# Designing a nanobody against a DUF4864 protein

The target is a bacterial DUF4864 domain-containing protein.

Target sequence: MPTSSDSLPAPSPDWSPEDVVRLQVDALGDNDAPHADAGIEAAFRFASPANKRATGPLERFRLLFETEAYGPMLDHDGARYSAVQQTDTQARMGVMLSTESGSVGYVFRLSKQTQAPYQDCWMTDGVRRVPVSSISA

Starting nanobody, numbered sequentially along the chain: EVQLVESGGGLVQPGGSLRLSCAASGYTLSDIIFGWYRQAPGKGREFVAAITYRGSTGYADSVKGRFTISRDNSKNTVYLQMNSLRAEDTAVYYCAAQDFSLFGERYWGQGTQVTVSS

Computed backbone of the complex, before any changes:
Amino acid sequence: MPTSSDSLPAPSPDWSPEDVVRLQVDALGDNDAPHADAGIEAAFRFASPANKRATGPLERFRLLFETEAYGPMLDHDGARYSAVQQTDTQARMGVMLSTESGSVGYVFRLSKQTQAPYQDCWMTDGVRRVPVSSISA
Amino acid sequence: EVQLVESGGGLVQPGGSLRLSCAASGYTLSDIIFGWYRQAPGKGREFVAAITYRGSTGYADSVKGRFTISRDNSKNTVYLQMNSLRAEDTAVYYCAAQDFSLFGERYWGQGTQVTVSS
């Protein structure tokens, strides 16, 4: 429905930590839809204020995806997810991505925000590349 | 283990130019993003420019078209060419390296003062 004014996902109190991770990973998997680097922009929208201070602004954040650590997230061939592990305010979730060169693993760390404008929204505090064996059930 | 030493700061008139250098050592290449940040008195440290190993660059909106980041891998040096300088560019400029092979660990130089004044 909101495709005419803004088609990118954005933080909301209605998203679970799992939703936040899946929305970002899906967006990065189709990075140039509906526009160039739309996936990266979506991921940045979900970056917590603290994460934005550490990795932003968007122009700088974009460069992360030219590194070997984060490049595999762009236009990946699919994702599998661990169960989310969370408290009331903190969450972690593993992601295994399929790429042309094999599988790569990541762990998302999230926190529920307590201050405006994102009060009660789950947002990404960091993403770390990990060995794929670290994600298995 | 990464060590960064900035140089090239100084006093310059509005409209003038300066070139900052950052000599880098103590690293192995590939997953390092180098950058320049600045901090004016009473303000937080702000992003200016960054460059990847492959040469891709990003700039803060306030400096686009005026500043150019570059690197010379044979000299292990990162540069910031600053043109059309304005009073609001006055700050301590810091070189930074972020090493993603070491979990995104960030290293800072000591800073070099740039003052734009009549």
């Amino acid at each position: 429905m909101p495709t005419s004014s803004d088609s990118l996902p954005a933080p909301s109190p209605d998203w679970s930590p799992e939703d936040v991770v899946r929305l970002q990973v899906d967006a990065l998997g189709d990075n140039d839809a509906p526009h160039a680097d739309a996936g990266i922009e979506a991921a940045f929208r979900f970056a917590s204020p603290a994460n934005k201070r550490a990795t932003g602004p968007l122009e700088r954040f974009r460069l992360l995806f030219e590194t070997e650590a984060y490049g595999p997230m762009l236009d990946h061939d699919g994702a599998r997810y661990s169960a989310v592990q969370q408290t009331d305010t903190q969450a972690r979730m593993g992601v295994m991505l399929s790429t042309e060169s094999g599988s790569v693993g990541y762990v998302f760390r999230l926190s529920k925000q307590t201050q405006a404008p994102y009060q009660d929204c789950w947002m990404t505090d960091g993403v770390r590349r990990v060995p794929v064996s670290s994600i298995s059930a | 283990e990464v060590q960064l030493v900035e140089s090239g700061g100084g006093l310059v008139q509005p409209g003038g130019s300066l070139r900052l250098s950052c000599a880098a050592s103590g690293y192995t290449l590939s997953d390092i993003i180098f950058g320049w940040y600045r901090q004016a008195p009473g303000k937080g440290r702000e992003f200016v420019a960054a460059i990847t190993y492959r040469g891709s660059t990003g700039y803060a909106d306030s400096v686009k078209g005026r500043f150019t980041i570059s690197r010379d891998n044979s000299k292990n040096t990162v540069y910031l060419q600053m043109n059309s300088l304005r009073a609001e560019d006055t700050a301590v400029y810091y070189c930074a390296a972020q090493d993603f092979s070491l979990f995104g660990e960030r290293y800072w130089g000591q800073g070099t003062q740039v003052t734009v004044s009549s």

All structures and effects described here are model predictions, and none has been checked by experiment.

## CDR3 and the target's L64, Y70 and R128

The first mutant combines F100->A and F103->P in the binder's CDR3. F100 packs against the target's L64, T67 and Y70, and F103 against its R128. The modelled interface improves, and both changes are carried forward. A100 keeps only the T67 contact while P103 takes over L64 and Y70, although the binder's T52 and S56 lose their hydrogen bonds to the target's E66. Removing one large ring may make room for proline, which could also stiffen the loop, but the two contributions cannot be separated.

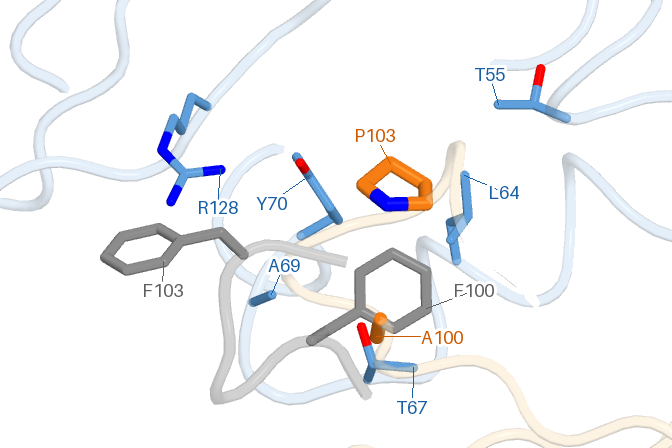
F100->A and F103->P near the target's L64, T67, Y70 and R128, with old side chains gray, new ones orange and target residues blue. Throughout, dashed lines are the polar contacts of just the one model drawn; the text goes by what most predictions agree on, which may be fewer bonds.

## CDR1 and CDR2 around the target's L63

Next come I33->P in CDR1 and G58->S in CDR2. I33 rests on the target's L63, L64 and T67, whereas G58 only grazes its E59 and L63. This mutant scores far below the best design so far, and no reliable binding pose emerges. Proline could disturb the backbone at a central hydrophobic contact, or serine could crowd a site suited to glycine.

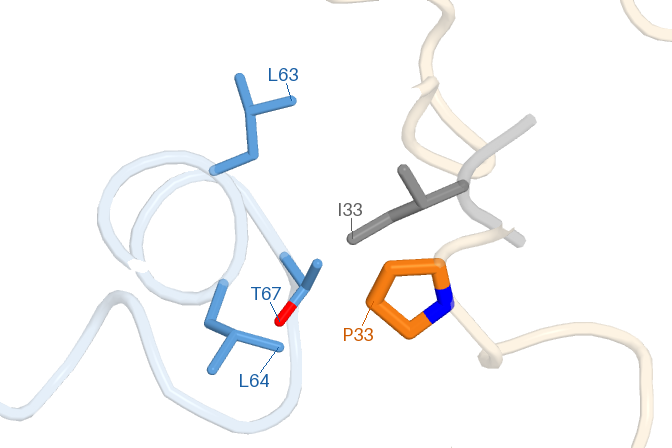
I33->P beside the target's L63, L64 and T67.

A50->T and I51->L alter neighboring CDR2 residues, each in marginal contact with the target's L63. Predicted affinity decreases sharply, and the model cannot place the nanobody with confidence. Such light contacts do not explain the loss, though either change might disturb the packing that supports CDR2.

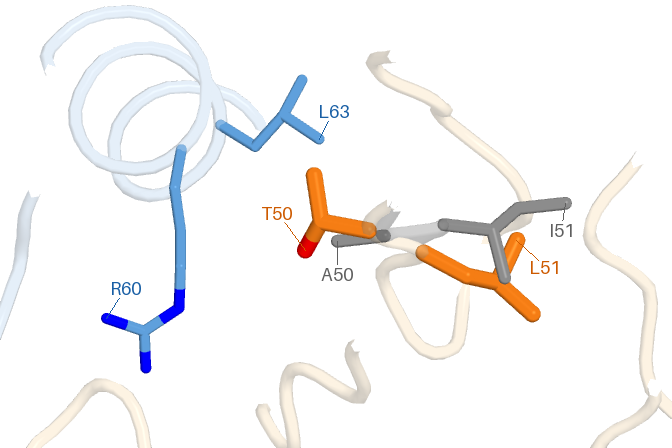
A50->T and I51->L with the target's R60 and L63.

## The surroundings of the target's R60

P103->L and R106->N both lie in CDR3. P103 sits against the target's L64 and Y70, and R106 presses on its R60, bringing two positive charges together. The pair is predicted to bind more weakly. N106 hydrogen-bonds to R60, while L103 keeps Y70 but trades L64 for the target's G126, V127 and R128. The binder's A100 gains contacts with Y70, and its D31 stops packing on the target's T67. Relieving repulsion ought to help, so losing proline is the likelier cost.

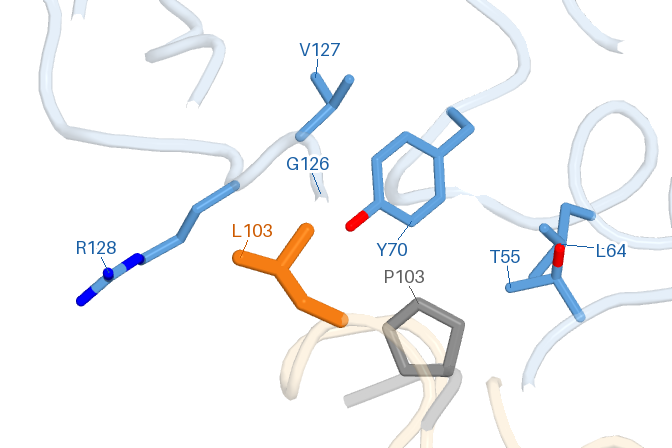
P103->L among the target's L64, Y70, G126, V127 and R128.

A50->R in CDR2 is paired with L102->R in CDR3. The old residues only brush the target, A50 at L63 and L102 at R128. The predicted effect is strongly negative, with no trustworthy pose. Both changes put a long, positive side chain near a target arginine, R60 or R128, so crowding and repulsion are plausible causes.

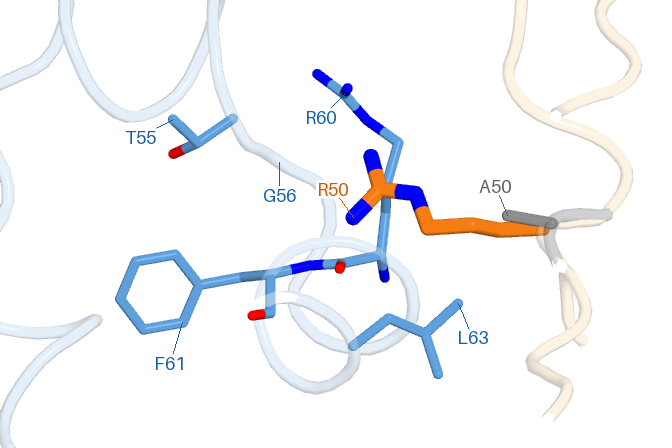
A50->R, laid onto the earlier design's pose, near the target's T55, R60, F61 and L63.

Q98->M replaces a CDR3 glutamine that hydrogen-bonds to the target's R60. The modelled interface deteriorates. M98 packs against the target's R60 and L64 but loses the hydrogen bond, and the binder's D31 again slips off the target's T67. Greasy contact seems a poor substitute for glutamine's amide at this site.

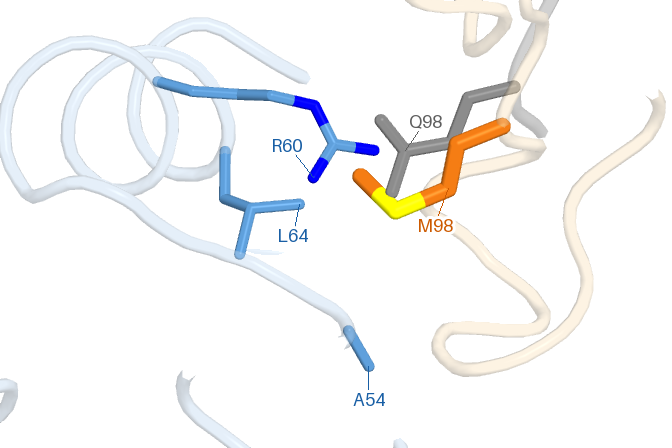
Q98->M with the target's A54, R60 and L64.

## Loop contacts with the target's R60 to A69

A100->S adds a hydroxyl to the CDR3 alanine that packs on the target's T67. Predicted affinity decreases. S100 keeps that packing and even forms a hydrogen bond to T67, so the contacts alone do not account for the result. A polar group must shed water to enter an interface, and the new bond may not repay that cost.

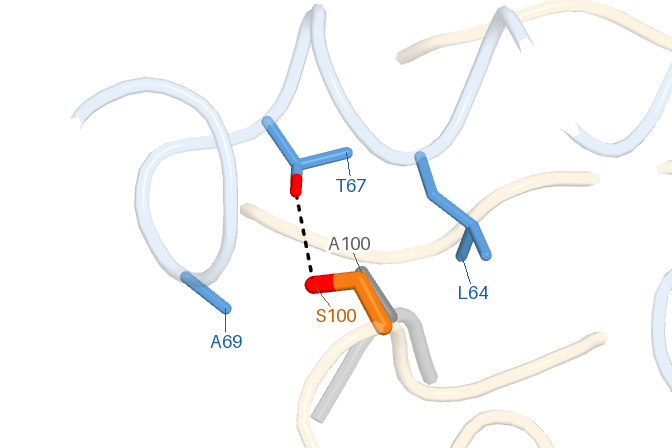
A100->S near the target's L64, T67 and A69.

In CDR2, A50->L enlarges a residue at the edge of the target's L63, and S56->A trims one that lies against its E66. Together they are predicted to bind much more weakly. A56 still touches E66. L50 now packs on the target's R60 and L63, while the binder's I33 loses L63, suggesting that the added bulk displaces a useful contact.

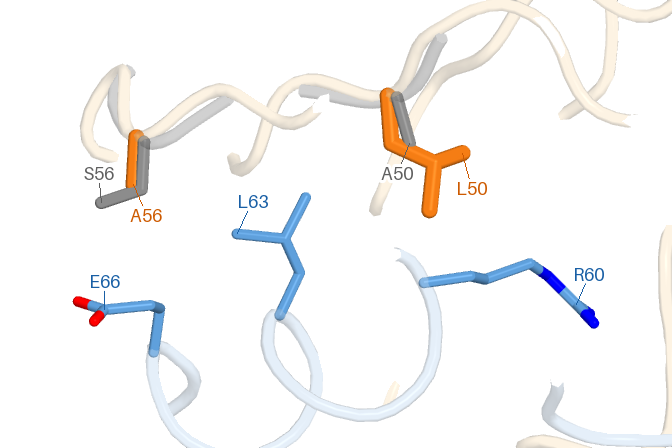
A50->L and S56->A with the target's R60, L63 and E66.

R106->D reverses the charge of the CDR3 residue lying against the target's R60. The predicted effect is positive, and this mutant becomes the best design so far. D106 forms a salt bridge with R60. Because the change is made alone, the gain belongs to this position, most likely through turning repulsion into attraction.

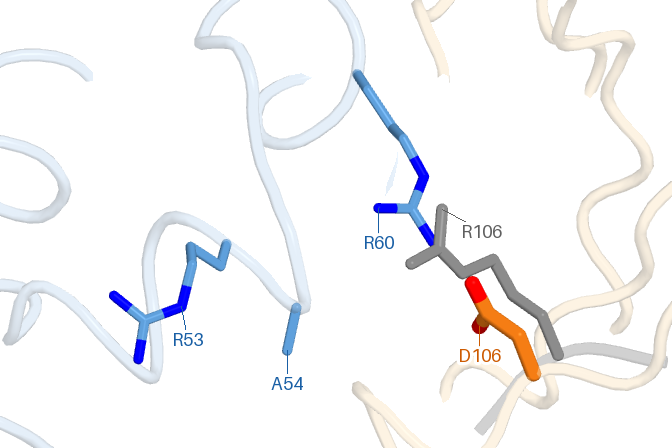
R106->D beside the target's R53, A54 and R60.

The next mutant carries D31->L and I33->L in CDR1. D31 hydrogen-bonds to the backbone of the target's E68 and A69, despite lying near E68's negative side chain, and I33 covers its L63, L64 and T67. The modelled interface deteriorates badly. L31 finds no stable contact, and L33 shifts to the target's R60 and L63. In CDR3, A100 and P103 also lose their packing. The backbone hydrogen bonds and isoleucine's shape may both help seat the nanobody, so that replacing them unsettles another loop too.

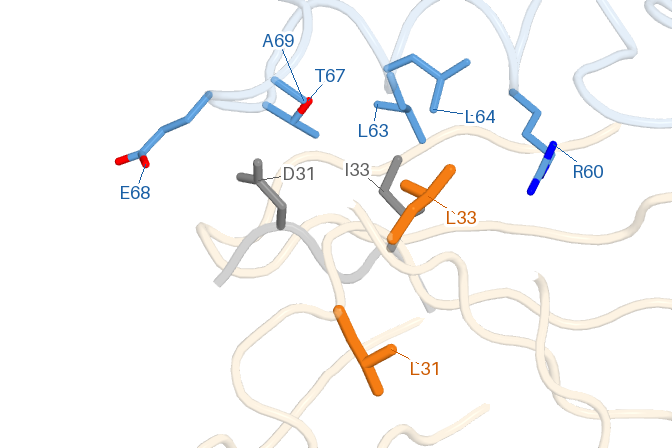
D31->L and I33->L with the target's R60, L63, L64, T67, E68 and A69.

Q98->L and P103->F make CDR3 bulkier and more hydrophobic. In the current design, Q98 only skims the target's A54, T55, R60 and L64, while P103 packs on its L64 and Y70. The result scores far below the best design so far. L98 packs on R60 and L64, and the binder's A100 picks up Y70, but F103 moves to the target's G126, V127 and R128. Both changes echo earlier losses: position 98 gives up its amide, and position 103 leaves the patch that proline seems to fit.

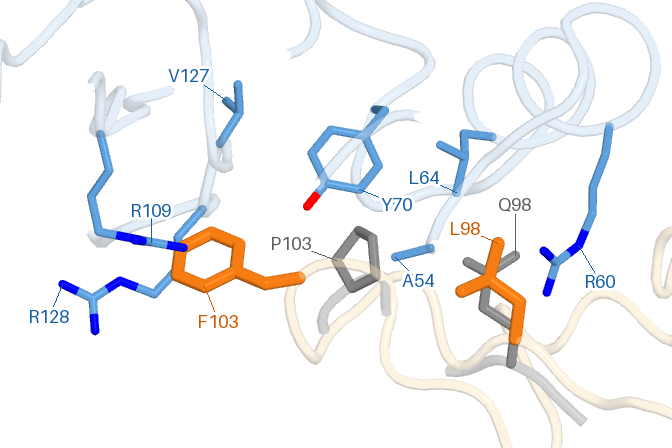
Q98->L and P103->F among the target's R60, L64, Y70, V127 and R128.

G58->L adds a side chain in CDR2, where glycine has only fleeting contact with the target's E59 and L63. Alongside it, A100->G removes the CDR3 methyl group resting on the target's T67. Predicted affinity decreases steeply, and the binding pose becomes uncertain. Crowding at 58 and a looser loop at 100 are both possible explanations.

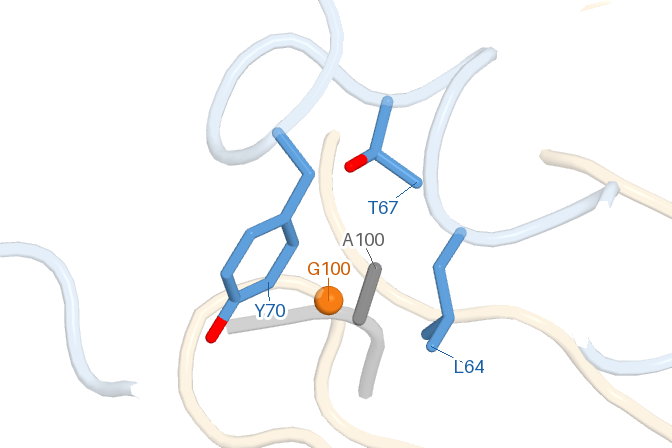
A100->G near the target's L64, T67 and Y70.

## CDR2 along the target's E59 to E66 helix

T52->F puts an aromatic ring in place of a threonine that packs on the target's L63. This version is predicted to bind more weakly. F52 contacts the target's E66 and T67 instead, and the binder's S56 regains a hydrogen bond to E66. The ring may be too large for threonine's niche, exchanging a hydrophobic partner for more polar ones.

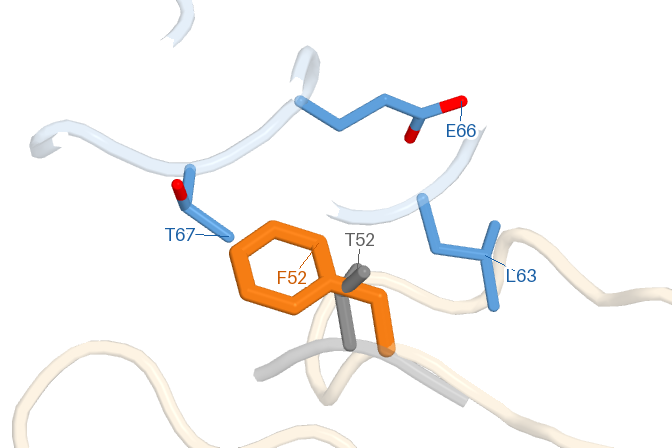
T52->F with the target's L63, E66 and T67.

S56->A returns, now with L102->F in CDR3. S56 lies against the target's E66, and L102 now packs on its R128. Predicted affinity increases, and both changes are kept. The partners stay the same, so the contacts offer no clear explanation. Phenylalanine's ring may pair well with arginine's flat, charged end, though alanine could contribute too. That A56 is tolerated here points toward A50->L as the cause of the earlier large loss.

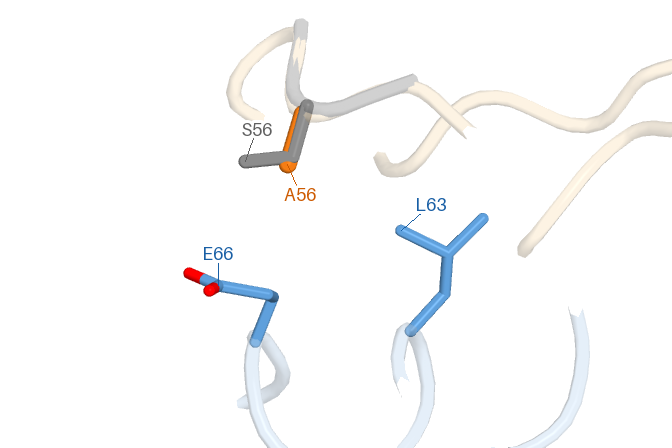
S56->A beside the target's L63 and E66.

T57->K and G58->Q lengthen two adjacent CDR2 residues. Both sit at the fringe of the target's L63, and G58 also grazes its E59. The predicted effect is negative. K57 remains peripheral, while Q58 packs against E59 and L63 without any net benefit. Every mutant replacing G58 has fared worse, which hints at a need for glycine's small size or flexibility, although each also carries another change.

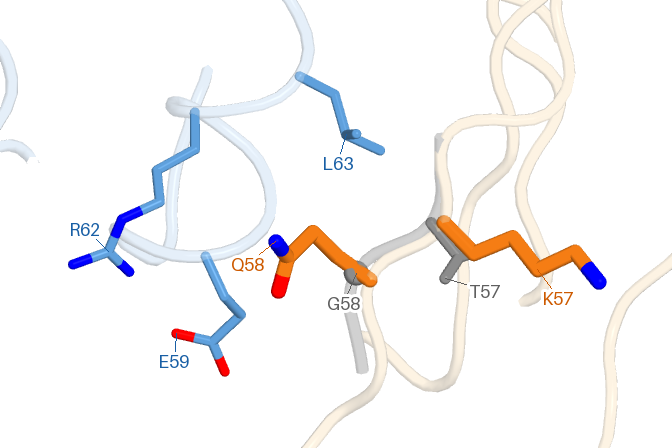
T57->K and G58->Q near the target's E59, R62 and L63.

## CDR3 between the target's R60 and R128

Q98->H swaps an amide for a ring at a position in light contact with the target's R60 and L64. It scores below the best design so far. H98 makes equally little contact, but the binder's P103 loses the target's L64 and Y70, and its D106 loses the salt bridge to R60. Since methionine and leucine also appear in poorer mutants, glutamine may help hold CDR3 in shape in a way that polarity alone cannot.

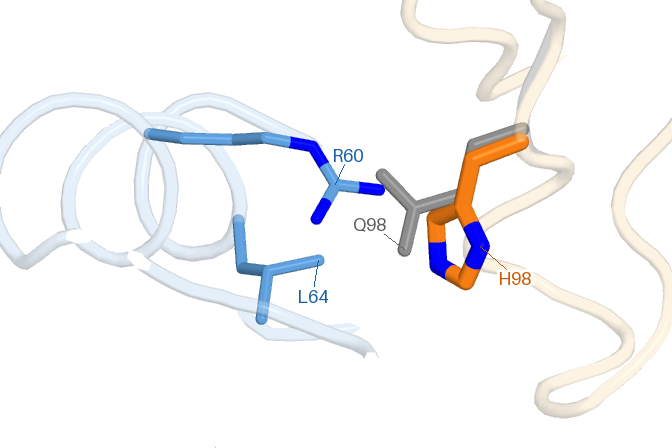
Q98->H with the target's R60 and L64.

F102->Y adds a hydroxyl to the ring that packs on the target's R128. Predicted affinity is essentially unchanged, and phenylalanine is retained. Y102 makes the same contact, suggesting that the hydroxyl adds little to what the ring provides.

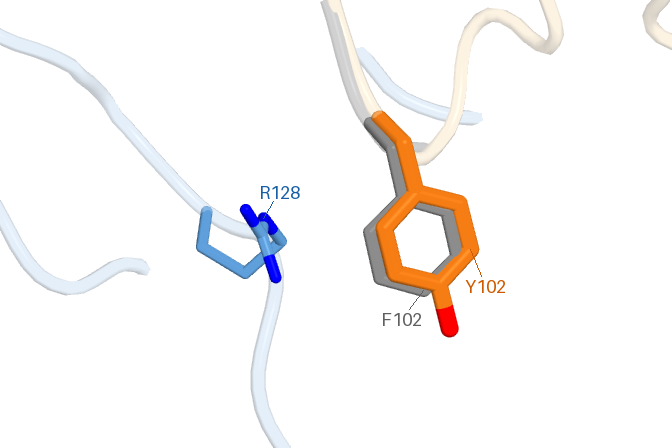
F102->Y beside the target's R128.

P103->M puts a long, flexible side chain where proline meets the target's L64 and Y70. The mutant is predicted to bind far more weakly. M103 holds on to Y70 but loses L64. This isolated change supports what the leucine and phenylalanine mutants suggest: proline's compact shape or backbone constraint probably matters more than hydrophobicity alone.

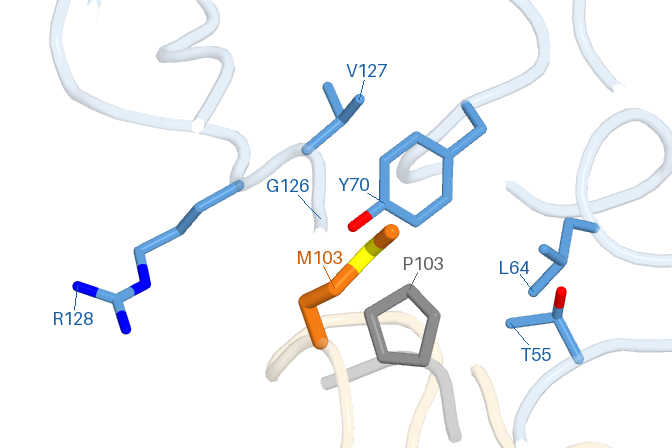
P103->M among the target's L64, Y70, V127 and R128.

## The complete interface

The best design overall carries S56->A, F100->A, L102->F, F103->P and R106->D. It is predicted to bind much more tightly than the starting nanobody, and its interface is modelled with confidence.

Final sequence: EVQLVESGGGLVQPGGSLRLSCAASGYTLSDIIFGWYRQAPGKGREFVAAITYRGATGYADSVKGRFTISRDNSKNTVYLQMNSLRAEDTAVYYCAAQDASFPGEDYWGQGTQVTVSS

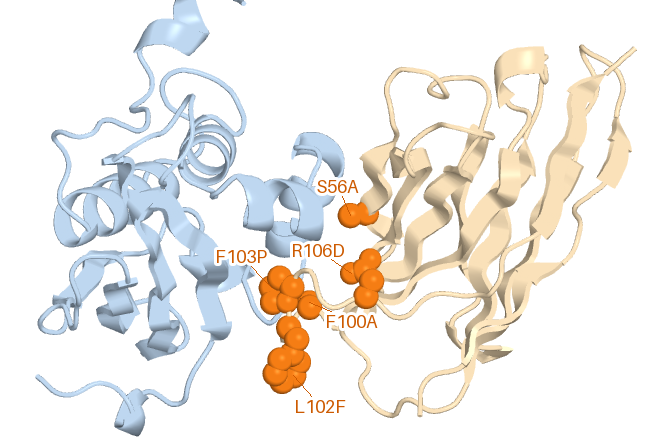
The whole final complex, with the target pale blue, the binder pale orange and side chains that differ from the start as orange spheres.

The predictions favor compact, closely fitting side chains over the target's L63, L64, T67 and Y70. The binder supplies these through I33, T52, A100 and P103, with proline at 103 especially well supported. At the edges, the binder's D31 hydrogen-bonds to the backbone of the target's A69, and its A56 rests on the target's E66.

The target's two interface arginines favor acidic and aromatic partners. R60 forms a salt bridge with the binder's D106 and contacts its framework residues Y37 and F47, the latter also covering the target's P57. R128 pairs with the binder's E105 and with a ring at position 102, where phenylalanine and tyrosine do about equally well. Glutamine is preferred at binder position 98 despite its limited direct contact.

The predictions argue against positive charge facing those arginines, a large ring at binder position 52, a hydroxyl at 100 and longer side chains at 103. Keeping A50 and G58 small also looks prudent, though that evidence comes only from paired changes. Above all, the models disfavor gaining a new contact at the expense of the packing on the target's L63, L64 and Y70.